# Fitting a nanobody to a Rhipicephalus lipocalin

An isoleucine on one of the target's strands lay cradled among the starting nanobody's hydrophobic side chains, with tyrosines and glutamates nearby. The target was a putative group V salivary lipocalin from Rhipicephalus ticks. Every structure here was computed, and every effect rests on a prediction of interface quality rather than a measurement.

Target sequence: MFHKRVQSHGLILLFAISLYVGSRGSNLETNHISDATQSNAQMSDISGNSVSLQGSNFDGTLDLREVLNTSEDYWVYYQTYSNKYEMYINETNMTIFTTCIRHHKLELTEDEYNFTLYESLNGIKAEENCTGKFINFTLTAGTNKPPKAMQVYPGSEKRPEYMATLEYTDPDSHNCNVYSISYLVTDLANDTGTCEMHIKDSYVHRGPTNSCLTYYNTNCKGKKYQPYIPECNNTDQRDRNSL

Starting nanobody: QVQLVESGGGPVEAGGSLRLSCAASGRTLRLRALAWFRQAPGKEREFLSVLFVIDGSTSIADSVKGRFTMSRDPAKITVYLQMNGLKPEDTAVYYCAAIISYPGQRYAGLESFSDWGQGTQVTVSS

Structure prediction before any mutation:
Amino acid sequence: MFHKRVQSHGLILLFAISLYVGSRGSNLETNHISDATQSNAQMSDISGNSVSLQGSNFDGTLDLREVLNTSEDYWVYYQTYSNKYEMYINETNMTIFTTCIRHHKLELTEDEYNFTLYESLNGIKAEENCTGKFINFTLTAGTNKPPKAMQVYPGSEKRPEYMATLEYTDPDSHNCNVYSISYLVTDLANDTGTCEMHIKDSYVHRGPTNSCLTYYNTNCKGKKYQPYIPECNNTDQRDRNSL
Amino acid sequence: QVQLVESGGGPVEAGGSLRLSCAASGRTLRLRALAWFRQAPGKEREFLSVLFVIDGSTSIADSVKGRFTMSRDPAKITVYLQMNGLKPEDTAVYYCAAIISYPGQRYAGLESFSDWGQGTQVTVSS
């Protein structure tokens, strides 16, 4: 089932931003020293950096192809759904943690994004080639807007597994990005994903940018699970098979 | 999405042995467990064994423990059911089934098996 985004008319997602130079006993995820508000743009300051309310994040012109047009891998840094799977079959319990999830570009065209998904399952490497097919929402205004969403087809599957919709990108750098995720091949019990934060490989050791984290914390429901762990920087994971 | 193809069924004499195979193909990234079930005419489907893909560990139903074993080809997504000491009561269609995981889900009980093969007939004569 395709989860319809309200975002095409509800791009009223407001970032509360304030500029603070000093720290005042703050915890980046939860602490909020808020006394900076803008009329009609209620914003919370987490780190003191300002976030522009103008530009592609707020005017409906997000372009997923622009974000994906890089040779850098993207790491899944945060997600709102558990990266733990539990199975209990015939009185046997099996637990799997999925970590070190990254996307590696193979090819980007006007219509498609071909990539390899890499992940670790309890330390065991797995990979799969995927095709993202961009979704063009032609509005009644009659203009083609750049796509902000894609349906993802694993391997040679004829049905998409999920839809990824770009919700936020760092201006210019695209170092940090937030996607909403809807699984398309699920019954009601499998409607679990809402957000993923993706960070470029060259930037990931610094964690999310302030504005990206503010967007994630404000707009994404659920806990902050972190499949990106220190072990992801180890040679076998990052030195992936060349060819 | 995952295709499961059973083979190795057929007629066998009581006391004999048979080895069933199940080859998984197609989209296997989310494959987490493979299991054998059987269904005799007029009976409910019966769980026999499960193999957990991540570590190859197995669990066998008490009703067939000691006679049946489950294993896999370490190089492929192929699992086997070795059946020894076969009895006429073992006559059934044998099915391979899979658990496909999606993020944030818990899989408990036999209802978790979402993908099934076509089955292979085992007929044990007395």

Numbering is sequential along each chain, with no antibody scheme. That isoleucine was the target's I89. The binder's CDR2 covered a hydrophobic patch beside it, CDR3 ran along the same strand, and CDR1 arginines met target glutamates. Each design modified the best so far, called the working design.

## 1. R27S, R30G, S59D and Y102G

With these swaps, predicted affinity fell. In CDR1, S27 and G30 gave up the arginines' salt bridges to the target's E128 and E161, while G102 in CDR3 lost packing on E161 and V185. D59 in CDR2 still hydrogen-bonded to the target's N90 and T92. Stripping several large side chains together probably cost too much, and the starting sequence stayed.

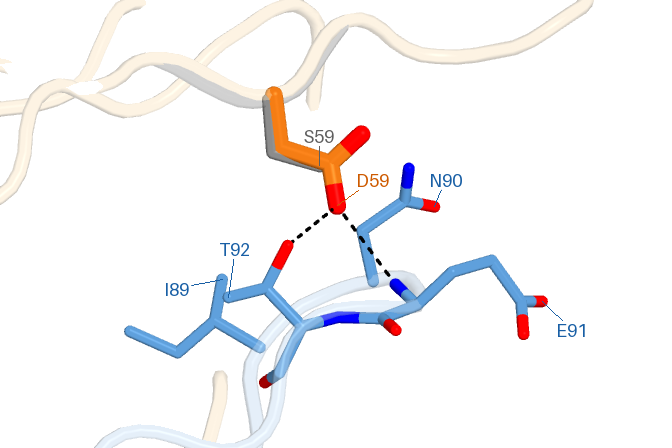
S59D near target N90, E91 and T92, with the old binder overlaid on the new pose (old side chain gray, new orange, target blue). Only one of the repeated predictions is pictured each time, with dashes for its possible hydrogen bonds; only those that persist from model to model count as bonds in the text.

## 2. S101K

This CDR3 swap was predicted to be advantageous. Lysine packed on the target's Y85, as serine had, but the pose shifted and the binder's R32, I99 and Y107 also settled against that ring. Lysine's long hydrocarbon stem may suit an aromatic face better. K101 entered the working design.

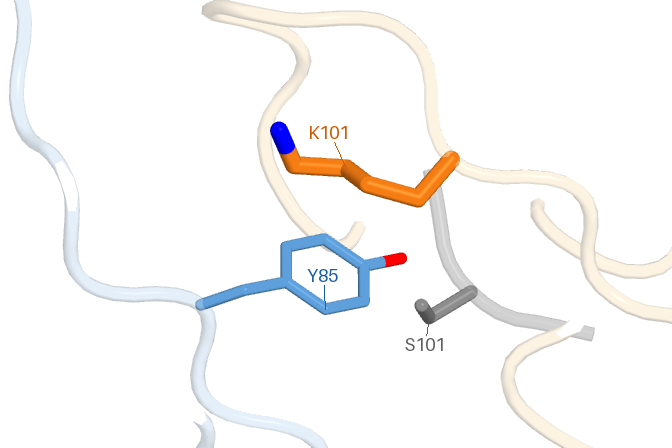
S101K beside target Y85.

## 3. L29A and R30S

The modelled interaction got stronger with this CDR1 pair, and both were kept. A29 still packed on the target's E128, whereas S30 abandoned arginine's salt bridges to E128 and E161. Those losses do not explain a gain. The accompanying shift might, since the binder's R32 now formed a salt bridge with the target's E119.

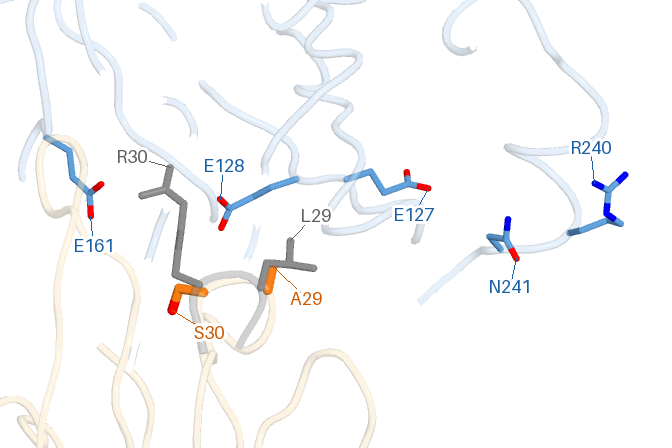
L29A and R30S near target E127, E128 and E161.

## 4. K101G

Glycine here was predicted to be damaging. Where lysine had packed on the target's Y85, G101 hardly reached it, and the binder's R106 lost its backbone hydrogen bond to the target's E86 as the pose moved. A substantial side chain seemed useful here, so lysine remained.

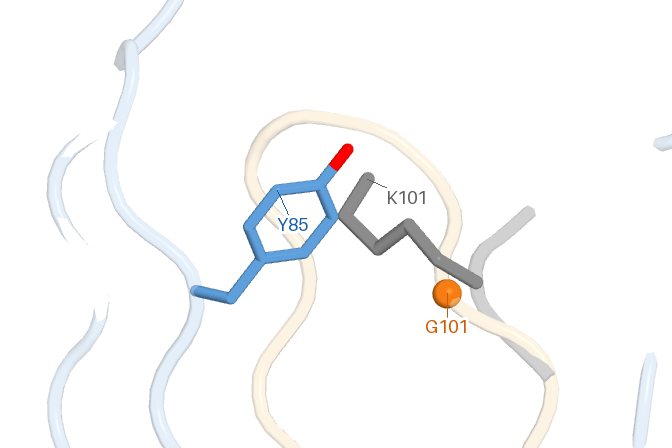
K101G beside target Y85, with the old binder overlaid on the new pose.

## 5. S59G, I99V, R106K and F113L

This combination weakened the modelled interaction and was dropped. G59 lost serine's hydrogen bonds to the target's N90 and T92. In CDR3, K106 lost arginine's hold on the target's Y81, S82 and E86, and L113 no longer packed on I89. V99, like isoleucine before it, made only glancing contact. The losses were too scattered to blame one swap.

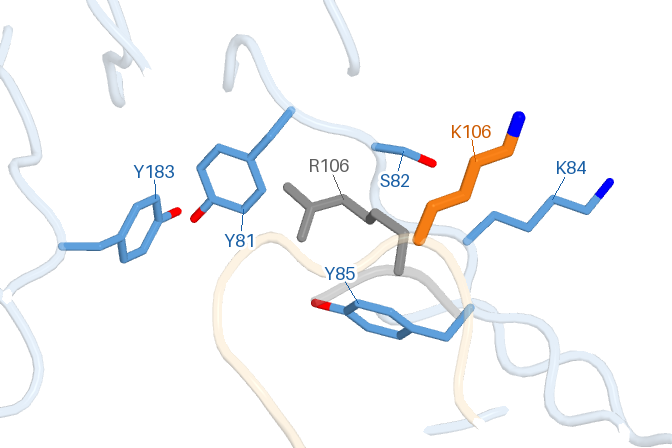
R106K near target Y81, S82 and Y85.

## 6. I100L, P103S, R106A and F113P

Predicted affinity fell with these CDR3 swaps, and none was kept. S103 only brushed the target's E161 and Y183, where proline had packed. L100, A106 and P113 made no lasting contact, leaving the target's I89 without its phenylalanine partner again. The loop had apparently surrendered too much of its grip.

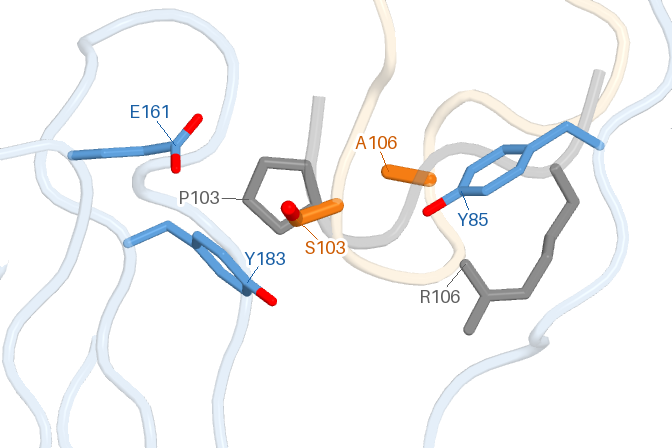
R106A and P103S near target Y85, E161 and Y183, with the old binder overlaid on the new pose.

## 7. V50I, P103R, R106K and F113G

The modelled interaction got much weaker, so the working design stood. R103 gained a salt bridge to the target's E196 and packing on Y162, and K106 kept the backbone bond to E86. Around the target's I89, however, the bulkier I50 in CDR2 stayed in contact while G113 and the binder's F52 lost it. Disturbing that cluster may have outweighed the new charge pair.

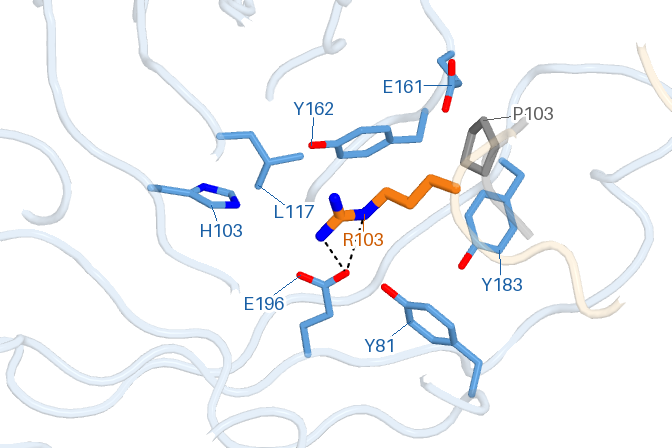
P103R among target Y162, Y183 and E196.

## 8. R106T

Threonine was predicted to be tolerated, with no real change, and was not adopted. It lost arginine's contacts with the target's Y81 and S82 but preserved the backbone hydrogen bond to E86. The arginine side chain therefore looked dispensable.

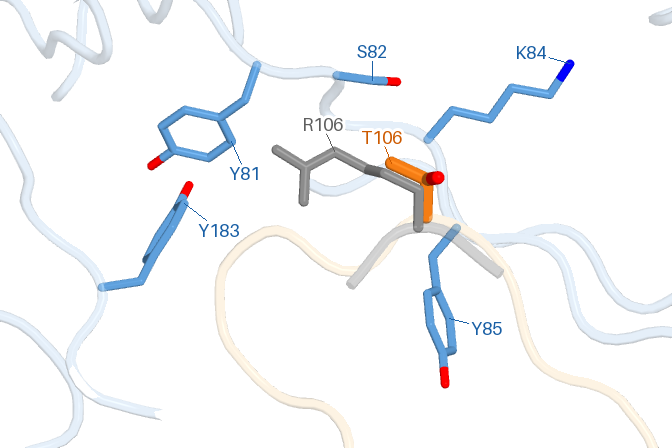
R106T near target Y81, S82 and Y85.

## 9. A108G

Predicted affinity held steady, and alanine stayed. Both residues paired their backbone with the target's E86 and Y88, which requires no methyl group. Nearby, the binder's K101 traded packing on the target's Y85 for a salt bridge to E119, apparently an even exchange.

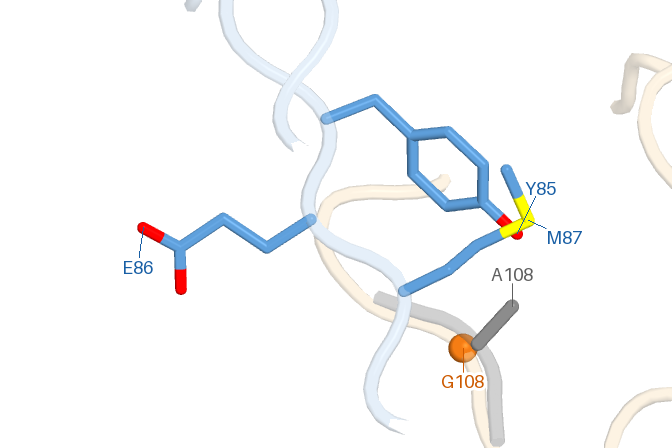
A108G alongside target Y85, E86 and M87.

## 10. D55P

This CDR2 swap left the modelled interaction about the same and was set aside. Proline packed on the target's M94, which aspartate had only grazed, but the binder's I54 lost its own contact there. One hydrophobic partner seemed simply to replace another.

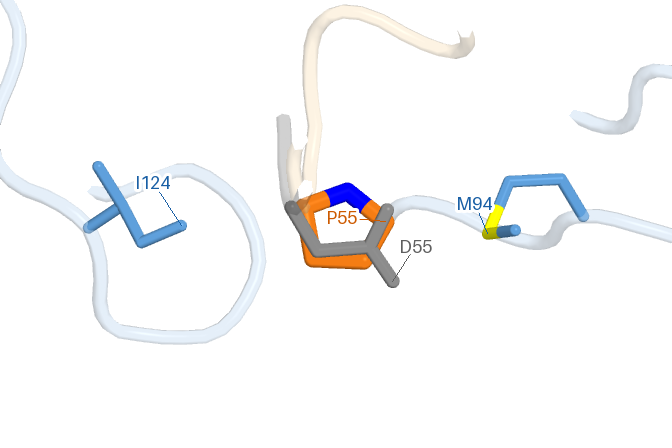
D55P near target M94 and I124.

## 11. D55N, G104A, Y107H and G109D

Together these were predicted to be neutral, and none went forward. H107 packed on the target's E86 as tyrosine had. Binder positions 55, 104 and 109 had little contact before or after, which probably explains their tolerance.

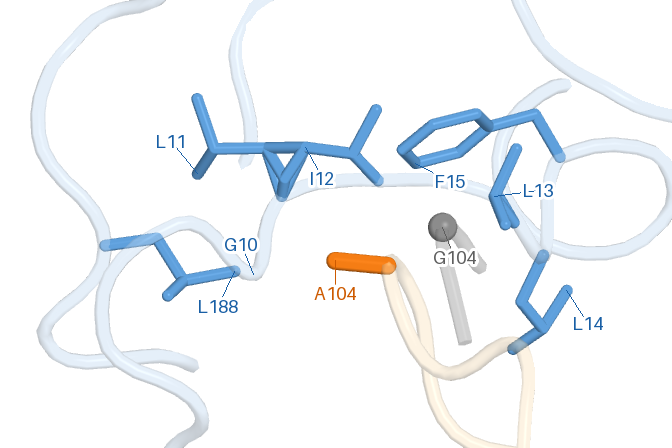
G104A with target residues G10 to F15 and L188, and the old binder overlaid on the new pose.

## 12. I100L, P103Y, Q105E and R106T

Predicted affinity rose, and all these CDR3 swaps joined the working design. Proline had packed on the target's E161 and Y183. Y103 kept those partners, added Y162 and I181, and hydrogen-bonded to Y81, E196 and, through its backbone, E161. A ring tipped with a hydroxyl suits such a partly greasy, partly polar pocket.

E105 gained packing on the target's T186, T106 retained the backbone bond to E86, and L100 stayed peripheral. Y103 was the likeliest contributor, though it was never tested alone.

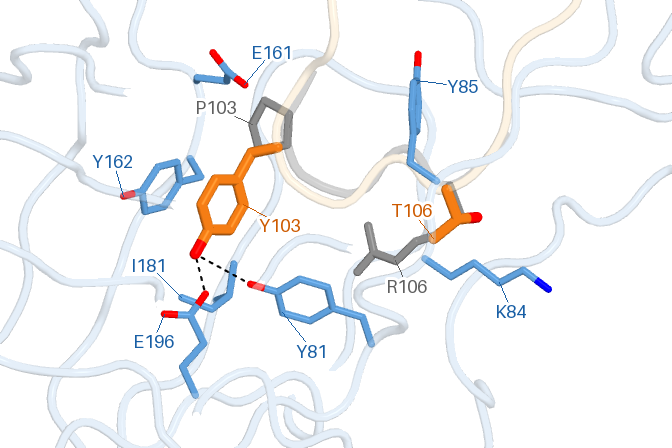
P103Y and R106T with target Y81, Y162, I181 and E196, and the old binder overlaid on the new pose.

## 13. R27H

Histidine was predicted to be tolerated but brought no gain, so arginine remained. The salt bridges to the target's E128 and E161 gave way to a hydrogen bond with E128, while packing on E128, P154 and E157 survived. Covering this patch may matter more than carrying a charge.

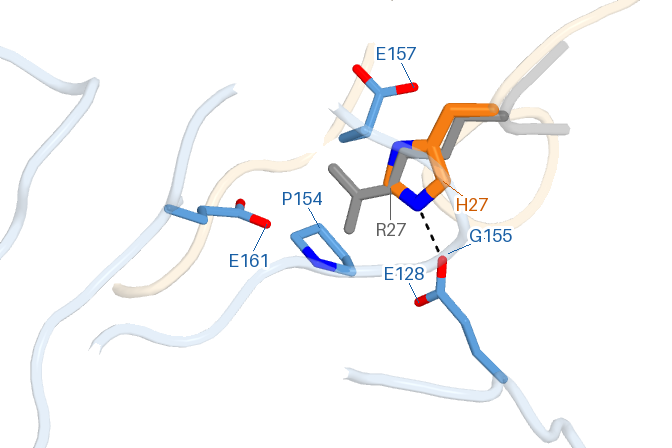
R27H among target E128, P154, E157 and E161.

## 14. I54L, E105Q, G109T and S114G

The modelled interaction scarcely changed, and the working design stayed. L54 covered the target's M94, I96, L121 and I124 like isoleucine and also reached N122, suggesting that either branched side chain fits. Q105 lost the packing on the target's T186, while binder positions 109 and 114 remained marginal.

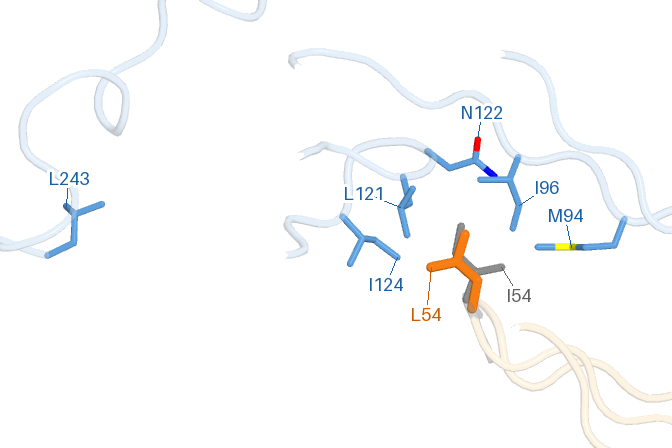
I54L against target M94, I96, L121 and I124.

## 15. I54L, Y102R, Y103K and Y107K

Predicted affinity stayed level, so these were not retained. K103 preserved tyrosine's packing and its hydrogen bond to the target's Y81, and formed a salt bridge with E196. A long stem with a polar tip could apparently stand in for the ring. R102 held the target's E161 and T186 but lost V185, K107 loosened from E86, and L54 covered the same patch as before.

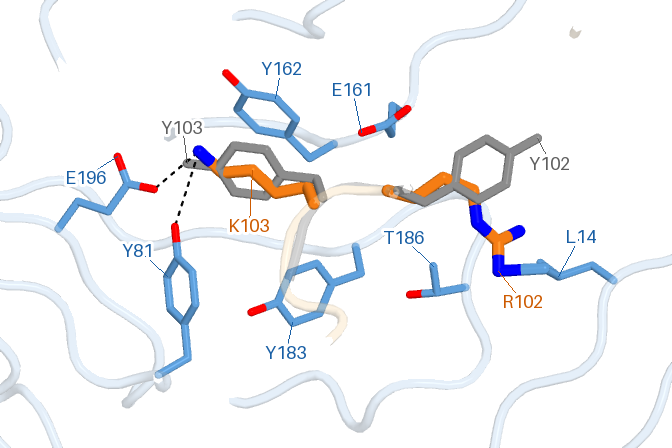
Y103K and Y102R near target Y81, E161, T186 and E196.

## 16. V50D, Y103L, G104Y and Y107H

This set was predicted to be severely damaging and was discarded. L103 left the pocket that tyrosine had filled, Y104 landed on the target's Y85 and M87, and H107 lost E86. D50 placed a charge against the target's hydrophobic I89, where valine had been. Both the vacated pocket and that mismatch were plausible causes.

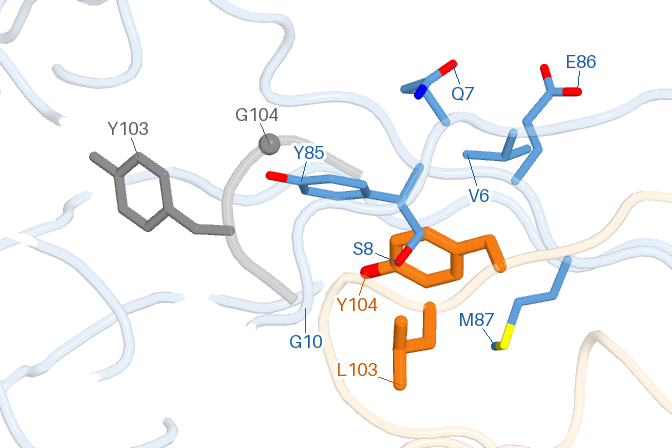
Y103L and G104Y with target S8, Y85 and M87, and the old binder overlaid on the new pose.

## 17. Y102F

Removing this hydroxyl made little difference to predicted affinity, and tyrosine stayed. Phenylalanine kept the packing on the target's E161, V185 and T186 and added R5, suggesting that the hydroxyl contributed little.

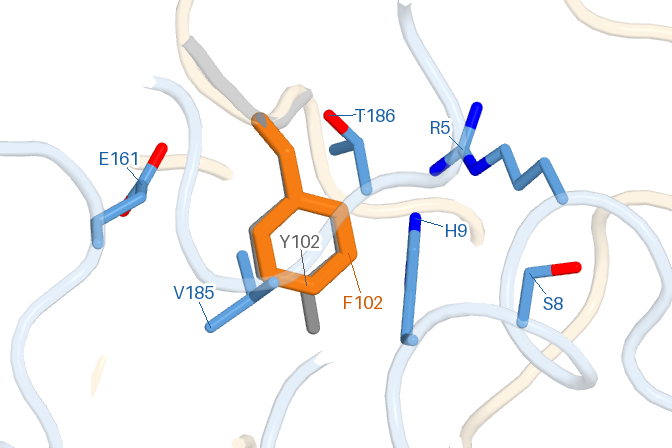
Y102F near target R5, E161, V185 and T186.

## What this target wants

The best overall was design 12, carrying L29A, R30S, I100L, S101K, P103Y, Q105E and R106T. Its interface was modelled with confidence, and its predicted affinity was far above the start's.

Final nanobody: QVQLVESGGGPVEAGGSLRLSCAASGRTASLRALAWFRQAPGKEREFLSVLFVIDGSTSIADSVKGRFTMSRDPAKITVYLQMNGLKPEDTAVYYCAAILKYYGETYAGLESFSDWGQGTQVTVSS

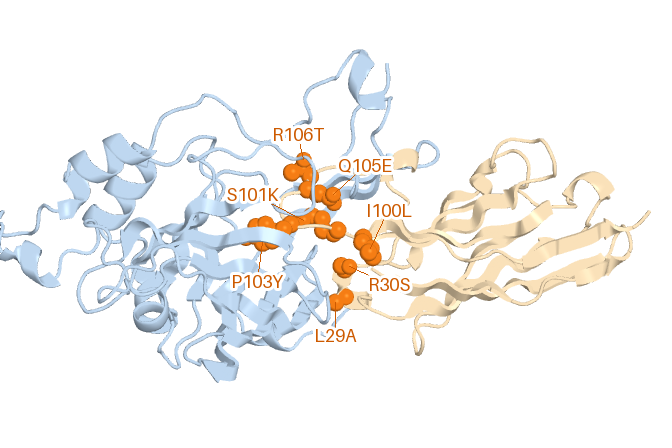
The final complex, with the target pale blue, the binder pale orange and side chains changed from the start as orange spheres.

The predictions favor a hydrophobic core: the binder's V50, F52 and F113 around the target's I89, and isoleucine or leucine at binder position 54 over the patch from M94 to I124. Beside it, the binder's S59 hydrogen-bonded to the target's N90 and T92, and the backbone at binder positions 106 and 108 paired with the target's E86 and Y88, tolerating smaller side chains.

In CDR3, they favor lysine over serine or glycine at 101, near the target's Y85. At 103 they favor a long side chain with a polar tip, tyrosine or lysine, reaching the target's Y81 and E196, though arginine there did not rescue an otherwise altered design. Binder position 102 accepted an aromatic ring or arginine, and 27 accepted arginine or histidine. Extra salt bridges alone were no guide to improvement.

The predictions argue against glycine at binder position 101. They also caution against replacing V50 or F113, or putting serine or leucine at 103: every design that did so fared worse, although always with other swaps present.